Q: How does a small helical protein grip a surface where greasy side chains lie among charged ones? That is the problem posed by this site on Cmr5, a type III-B CRISPR-associated protein from Pseudomonadota.

The target is: MQMEEYELASASRRADVEMLLSGGNPRTTAAVHLGGVAVECKLKALIAEYHEIDAWEECSRRKKDPRLGQPIPRPGHGLFAAIKLMDTVYRKAKADPMFLSHLDRVMHPAGATSLDFIELRYVASELDRNALSSWQQSFRYVVNWLIKNKGS

The starting binder is: MSAREKVIKAVEAIARKKFNKASVRKARKTFEELESWVFEVSPDLADRAADLFARIDFRIDQFLDDDDDNDPALVERIKAAYRDLLAALRKQ

This is the structural model for those sequences.
Amino acid sequence: MQMEEYELASASRRADVEMLLSGGNPRTTAAVHLGGVAVECKLKALIAEYHEIDAWEECSRRKKDPRLGQPIPRPGHGLFAAIKLMDTVYRKAKADPMFLSHLDRVMHPAGATSLDFIELRYVASELDRNALSSWQQSFRYVVNWLIKNKGS
Amino acid sequence: MSAREKVIKAVEAIARKKFNKASVRKARKTFEELESWVFEVSPDLADRAADLFARIDFRIDQFLDDDDDNDPALVERIKAAYRDLLAALRKQ
């Protein structure tokens, strides 16, 4: 998947979050799950841009020629691990405890590290009002931070 | 003893240490070996384990960049991140 496709997927997931939280019967668990996916897709787009990756299969081929540098693995669902794949972004993030706190909330929206945003797809209950409000603040902060601090 | 049990014991030992910058740097070296092992033996947690390792690295760098040799709040953040990793390893 190309960088532009990840950007479009991220924007589409952000639109889903807005729809799920609008109206009189918000669907909070689905929104928080898809919000995490939106951040994941944004990070994948940033990594592909940062390392000039056309396809992740091509990065795996770099293992056969050490002169081309270290291979860049396709990131999974880990948001902190994804940031570490971009040295410049990693250095900015580690210097920003506020960003790291908000990223932690996006990664673990229920506050427990044993339950991440992906596993919310198996959760039937909704978030309480305070948990949702904290998550929304963190989601907006993380998205804005990634736009401001991408690359270079 | 299995490689998994060896790594669990190593993480337990790290989590119990009294931390200053010197001992944290030593623990980081041991931790890098653990990351390689977890990716090999636990594919279902590979993504989460990588993220938990990354969280530890962020906390360690914040601690190493701080002026204090052993700020208790920063030490507790590192220890909490190791405890989270230990919990994830034990579920496998």

A: Mainly through its third helix. Binder Phe58 lies among target Phe80, Ile83, Tyr90 and Leu100, while binder Arg55, Asp57 and Asp61 pair with target Asp104, Lys84 and Lys94, respectively. Every structure and binding change described here is a computational prediction, not an observation.

Q: The first trial changes binder aspartate 51 to asparagine, leucine 52 to histidine and aspartate 66 to phenylalanine. What happens?

A: The predicted effect is strongly negative. Asp51 hydrogen-bonds to the target backbone from Leu79 to Ala81, while the other positions make no lasting contact. The variant has no reliable placement, so the cause is unclear.

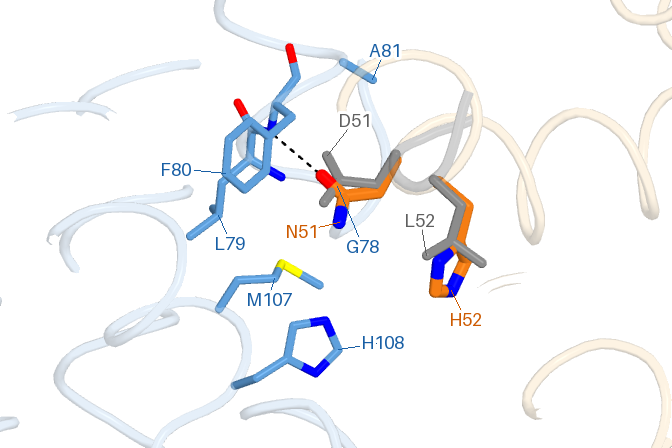
Aspartate 51 to asparagine and leucine 52 to histidine near target Leu79, Phe80 and Ala81, with old side chains gray, new ones orange and target residues blue. Dashes in these pictures mark polar contacts in a single prediction; only those that persist from model to model count as bonds in the text.

Q: What about arginine 48 to histidine, aspartate 51 to asparagine and aspartate 84 to asparagine?

A: A predicted loss, again without a dependable pose. Binder Arg48 has no regular partner, but Asp84, on helix 4, hydrogen-bonds to target Thr113. Disturbing that bond may contribute.

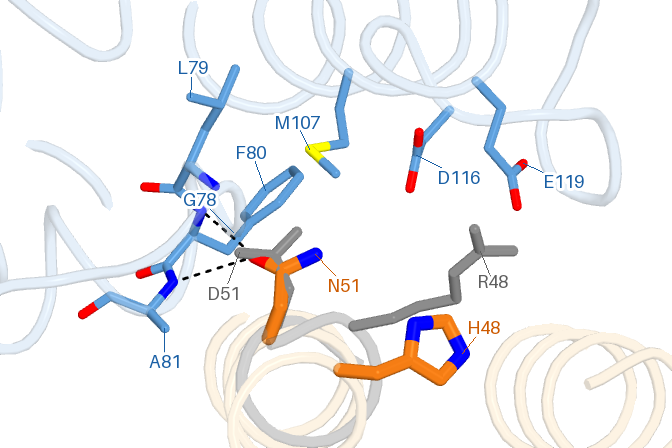
Aspartate 51 to asparagine and arginine 48 to histidine, with target Phe80, Met107, Asp116 and Glu119.

Q: And phenylalanine 39 to alanine, glutamate 40 to lysine and aspartate 51 to asparagine?

A: This is predicted to strengthen binding, and becomes the incumbent, the design to beat. Binder Asn51 keeps the backbone hydrogen bonds and the packing against target Gly78, Phe80 and Met107, so a neutral amide can serve here. The other mutations, on helix 2, stay clear of the target, and the contacts don't explain the gain.

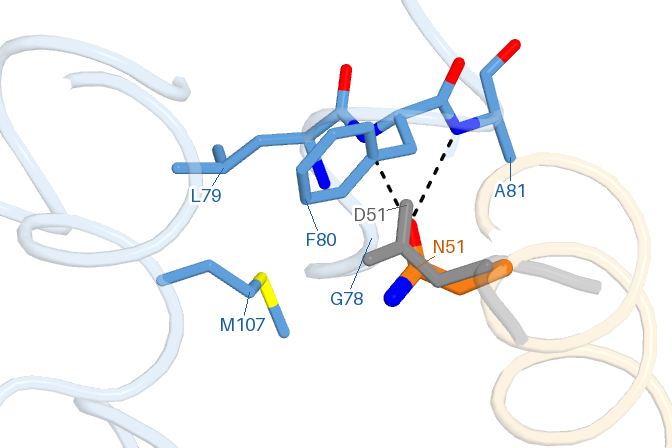
Aspartate 51 to asparagine beside target Gly78, Leu79, Phe80, Ala81 and Met107.

Q: How do alanine 50 to isoleucine, glutamine 62 to valine and aspartate 84 to tyrosine fare?

A: They bring a large predicted loss and no trustworthy pose. In the incumbent, Ala50 grazes target Ala81, Gln62 skims Pro97 and Leu100, and Asp84 rests against Thr113. Isoleucine or tyrosine may be too bulky.

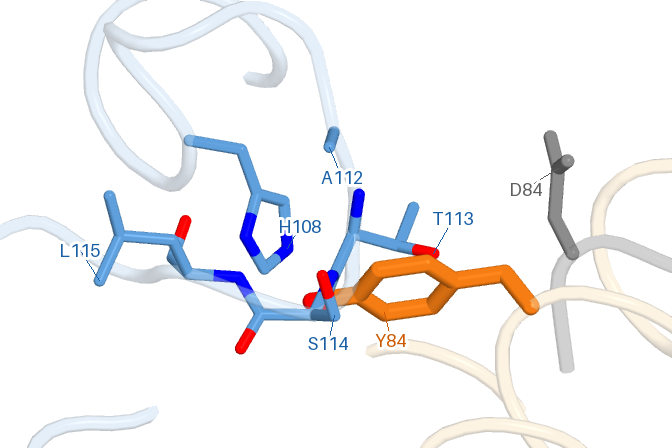
Aspartate 84 to tyrosine, laid onto the earlier pose, near target His108, Thr113 and Ser114.

Q: Aspartate 47 to glutamate, with alanine 88 to isoleucine?

A: The predicted effect is negative, and the placement uncertain. Binder Asp47 only brushes the target loop from Gly76 to Gly78, and Ala88 has no stable contact, so the interface offers little explanation.

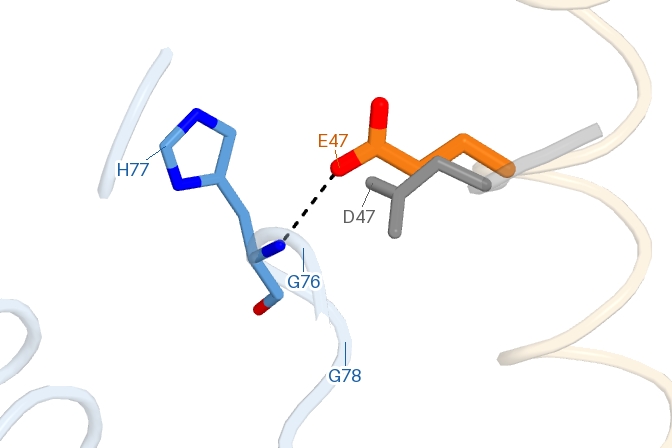
Aspartate 47 to glutamate beside target Gly76, His77 and Gly78.

Q: What of aspartate 47 to asparagine and arginine 55 to serine?

A: The pair is predicted to weaken binding greatly, leaving no credible pose. Binder Arg55 lays its long chain against target Phe80 and forms a salt bridge with Asp104. Serine is too short for either job, a plausible cause, though not an isolated one.

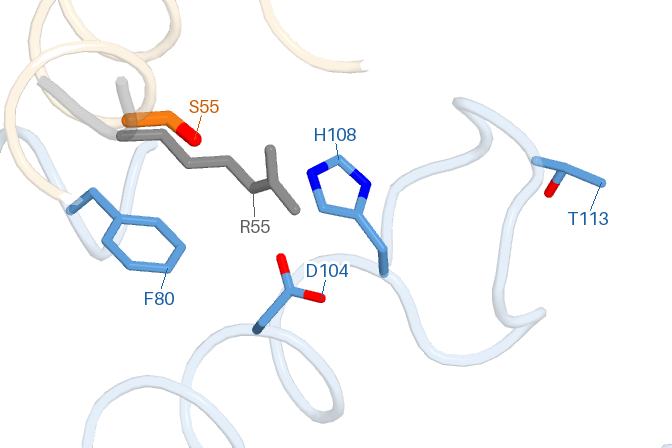
Arginine 55 to serine near target Phe80, Asp104 and His108.

Q: Suppose aspartate 47 goes to tyrosine, glutamate 76 to arginine and aspartate 84 to glutamate?

A: A large predicted loss follows, with the placement unresolved. Binder Glu76 has no lasting partner, while the others lie by the target's Gly76 loop and Thr113. Every replacement at 47 or 84 accompanies a loss, though never on its own.

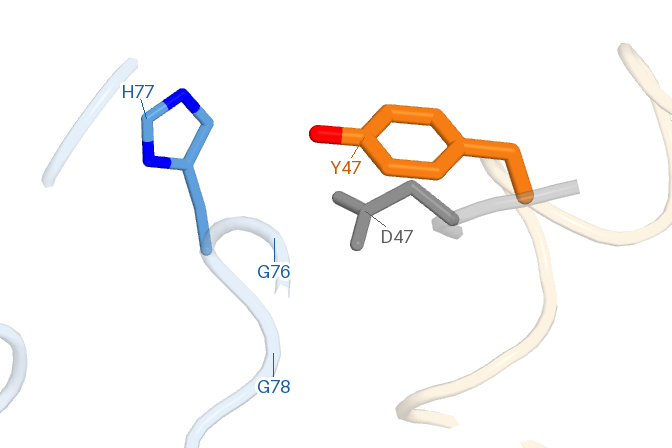
Aspartate 47 to tyrosine beside target Gly76, His77 and Gly78.

Q: And alanine 54 to tyrosine with aspartate 57 to serine?

A: The predicted effect is sharply negative, and no convincing pose emerges. Binder Ala54 fits against target Phe80, Ala81 and Lys84, probably leaving no room for a ring. Serine also removes the charge that pairs with Lys84.

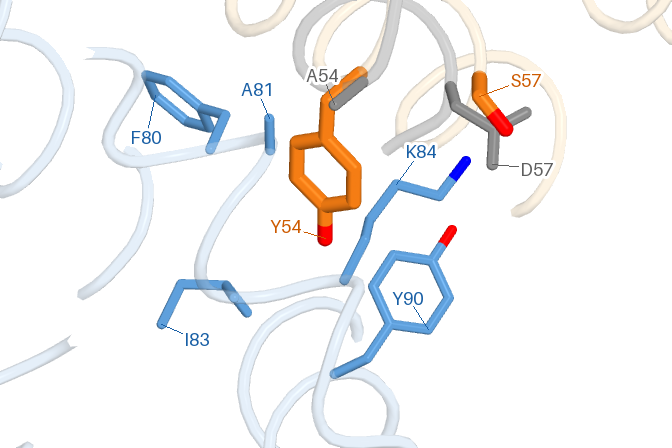
Alanine 54 to tyrosine and aspartate 57 to serine, laid onto the earlier pose, near target Phe80, Ala81 and Lys84.

Q: What comes of arginine 28 to glutamine, aspartate 61 to serine and glutamine 62 to leucine?

A: A predicted gain, and a new incumbent. Binder Leu62 packs against target Pro97 and Leu100, which glutamine only skimmed, so a nonpolar side chain seems to suit this patch. Ser61 gives up a hydrogen bond to target Tyr90 but still touches Lys94, and Gln28 has no contact. Elsewhere, binder Glu35 pairs with target Lys84 and Asp57 settles against Tyr90. No single mutation can take the credit.

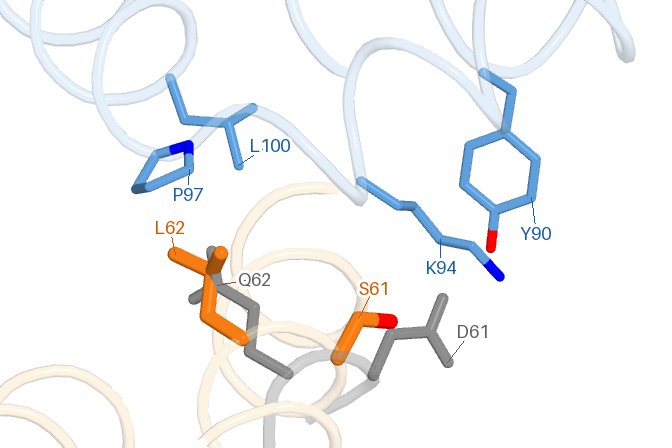
Glutamine 62 to leucine and aspartate 61 to serine, with target Tyr90, Lys94, Pro97 and Leu100.

Q: How about alanine 54 to phenylalanine, aspartate 57 to glycine and leucine 62 to phenylalanine?

A: Predicted binding weakens greatly, with no reliable pose. A ring again enters the tight space at 54, and another replaces the leucine against target Pro97. Glycine forfeits Asp57's bonds to target Lys84 and Tyr90, and may loosen the helix.

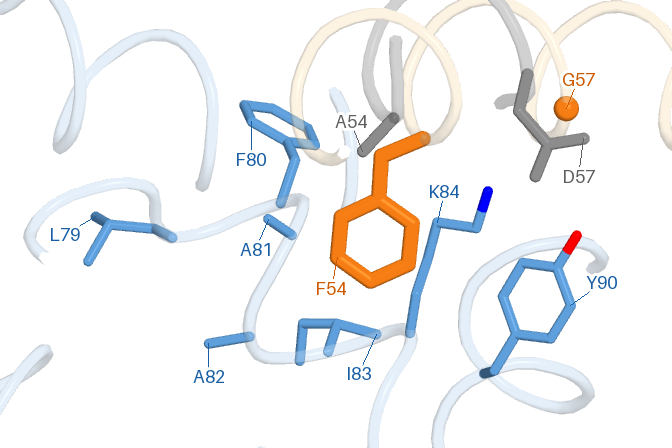
Alanine 54 to phenylalanine and aspartate 57 to glycine, laid onto the earlier pose, near target Phe80, Lys84 and Tyr90.

Q: Glutamate 32 to aspartate, serine 36 to lysine and leucine 52 to histidine?

A: The predicted effect is positive, and these join the incumbent. Binder Ser36 grazed target Leu68, but none of the new side chains holds a contact, so the gain is unexplained. His52, also present in the first trial, is evidently tolerable here.

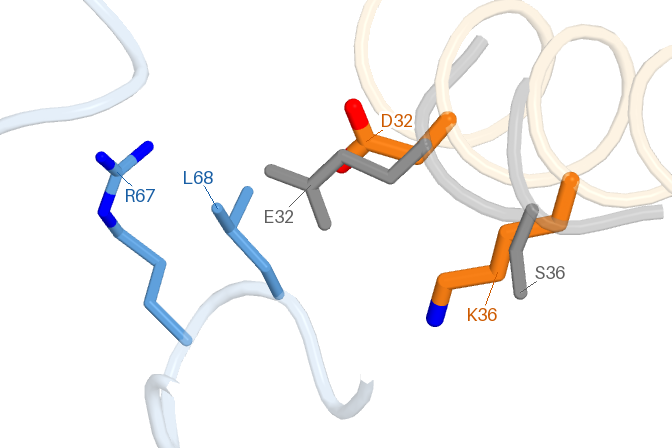
Serine 36 to lysine and glutamate 32 to aspartate near target Arg67 and Leu68.

Q: What about asparagine 51 to aspartate, phenylalanine 58 to valine and arginine 77 to tryptophan?

A: They give a large predicted loss. Binder Asp51 keeps the backbone bonds, but Val58 no longer reaches target Ile83, Lys84 or Ala93. On helix 4, Trp77 offers target Asp104 only a hydrogen bond where arginine made a salt bridge. Binder Ala54 leaves target Ala81 and Lys84 for Tyr90, and Asp57 switches from Lys84 to Lys94, suggesting that the helix shifts over an underfilled pocket.

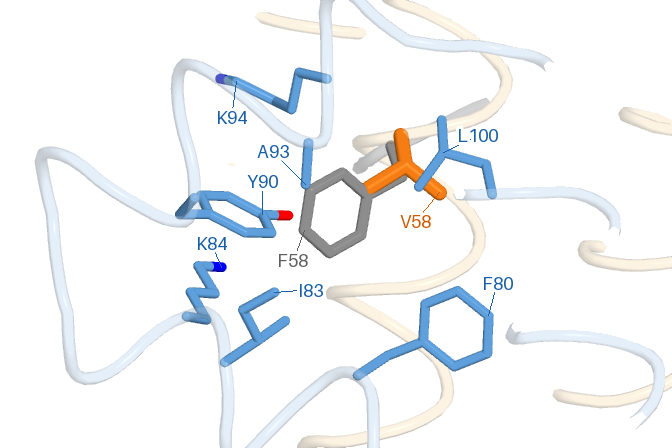
Phenylalanine 58 to valine among target Phe80, Ile83, Tyr90 and Leu100.

Q: And arginine 16 to lysine, proline 72 to glutamate and leucine 85 to valine?

A: The predicted effect is strongly negative, although none of these positions holds a target contact before or after. Binder Arg55 gains a hydrogen bond to target His108, while Asp57 stops packing against Tyr90 and Asp84 leaves Thr113. The binder's own fold may be disturbed, but that is conjecture.

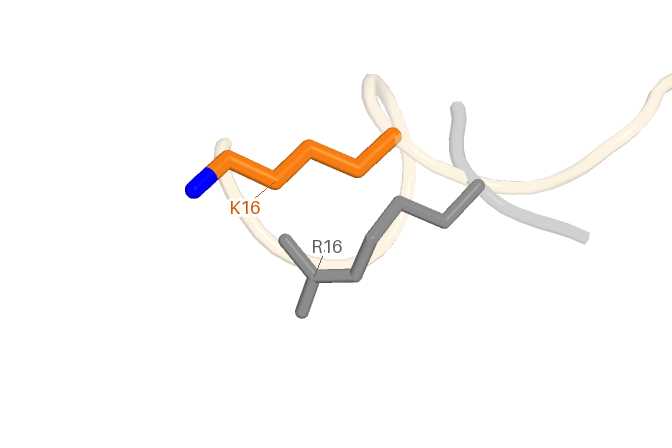
Arginine 16 to lysine, with no target residue near enough to draw.

Q: What follows from glutamate 12 to aspartate and arginine 59 to phenylalanine?

A: A predicted gain, so both enter the incumbent. Binder Phe59 trades a salt bridge with target Asp104 for packing against Phe80, Leu100 and Asp104. The ring probably extends the nonpolar core, and is a likelier cause than Asp12, which makes no contact. Binder Asn51, Arg55 and Arg77 pick up target Met107, His108 and Ser101, respectively. The contacts lost in the previous trial go here too, so they hardly explain that loss.

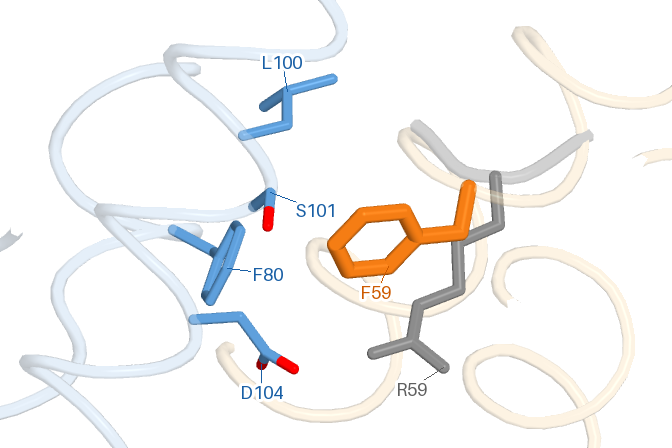
Arginine 59 to phenylalanine beside target Phe80, Leu100, Ser101 and Asp104.

Q: Asparagine 51 to arginine, phenylalanine 59 to arginine and serine 61 to arginine?

A: These are predicted to weaken binding severely, with no dependable placement. Arginine probably fits poorly where binder Asn51 meets the target backbone. It also removes the ring at 59, and at 61 brings a positive charge near target Lys94.

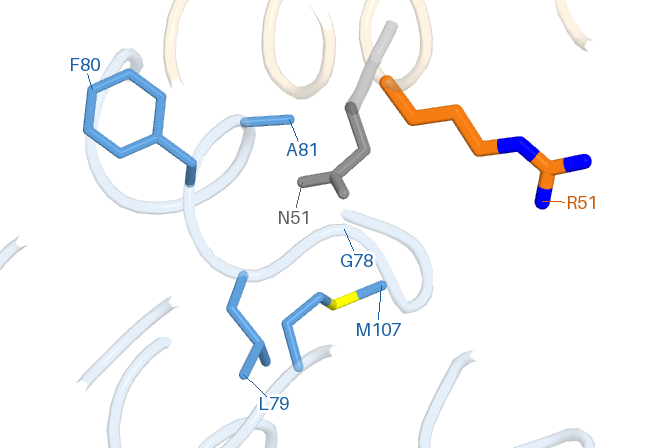
Asparagine 51 to arginine beside target Gly78, Leu79, Phe80 and Ala81.

Q: And arginine 55 to histidine, aspartate 57 to arginine and leucine 62 to glutamate?

A: The predicted loss is large, and the pose unresolved. Binder His55 is unlikely to keep the salt bridge to target Asp104, Arg57 would face the like charge of Lys84, and Glu62 puts an acid against nonpolar Pro97 and Leu100. Any of these could contribute.

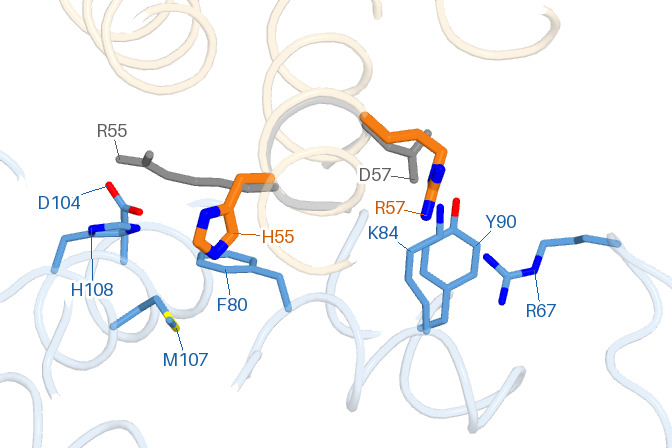
Arginine 55 to histidine and aspartate 57 to arginine, laid onto the earlier pose, near target Phe80, Lys84 and Asp104.

Q: Which design is best overall?

A: The incumbent that adds Asp12 and Phe59 to the mutations kept earlier. It shows a large predicted gain over the start, with a confidently modelled interface.

Its sequence is: MSAREKVIKAVDAIARKKFNKASVRKAQKTFDELEKWVAKVSPDLADRAANHFARIDFFISLFLDDDDDNDPALVERIKAAYRDLLAALRKQ

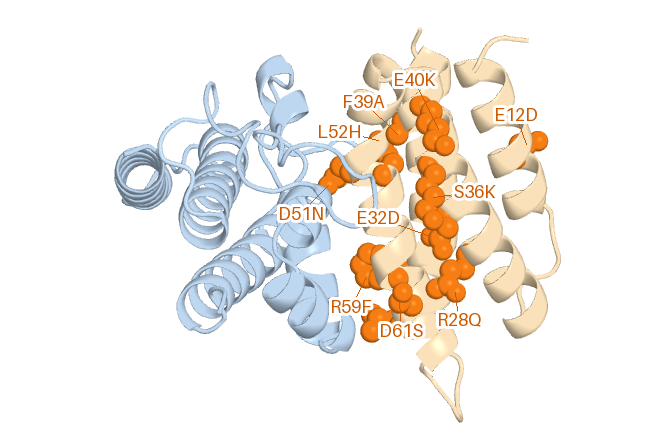
The final complex, with the target pale blue, the binder pale orange and side chains that differ from the start as orange spheres.

Q: So what does this target want from a binder?

A: The predictions favor a nonpolar center on helix 3: Phe58 and Phe59 around target Phe80 and Leu100, Leu62 against Pro97, and a small Ala54. Binder Asn51 caps the target backbone from Leu79 to Ala81, as aspartate also can. Complementary charges line the rim, with binder Arg55 and Arg77 at target Asp104, Asp57 at Lys84 and Lys91 at Glu119, while binder Asp84 hydrogen-bonds to target Ser114.

They disfavor rings at binder position 54, arginine at 51, a smaller residue at 58, an acid at 62 and losing the charges at 55 or 57. Since the mutations come in groups, each of these preferences is an inference.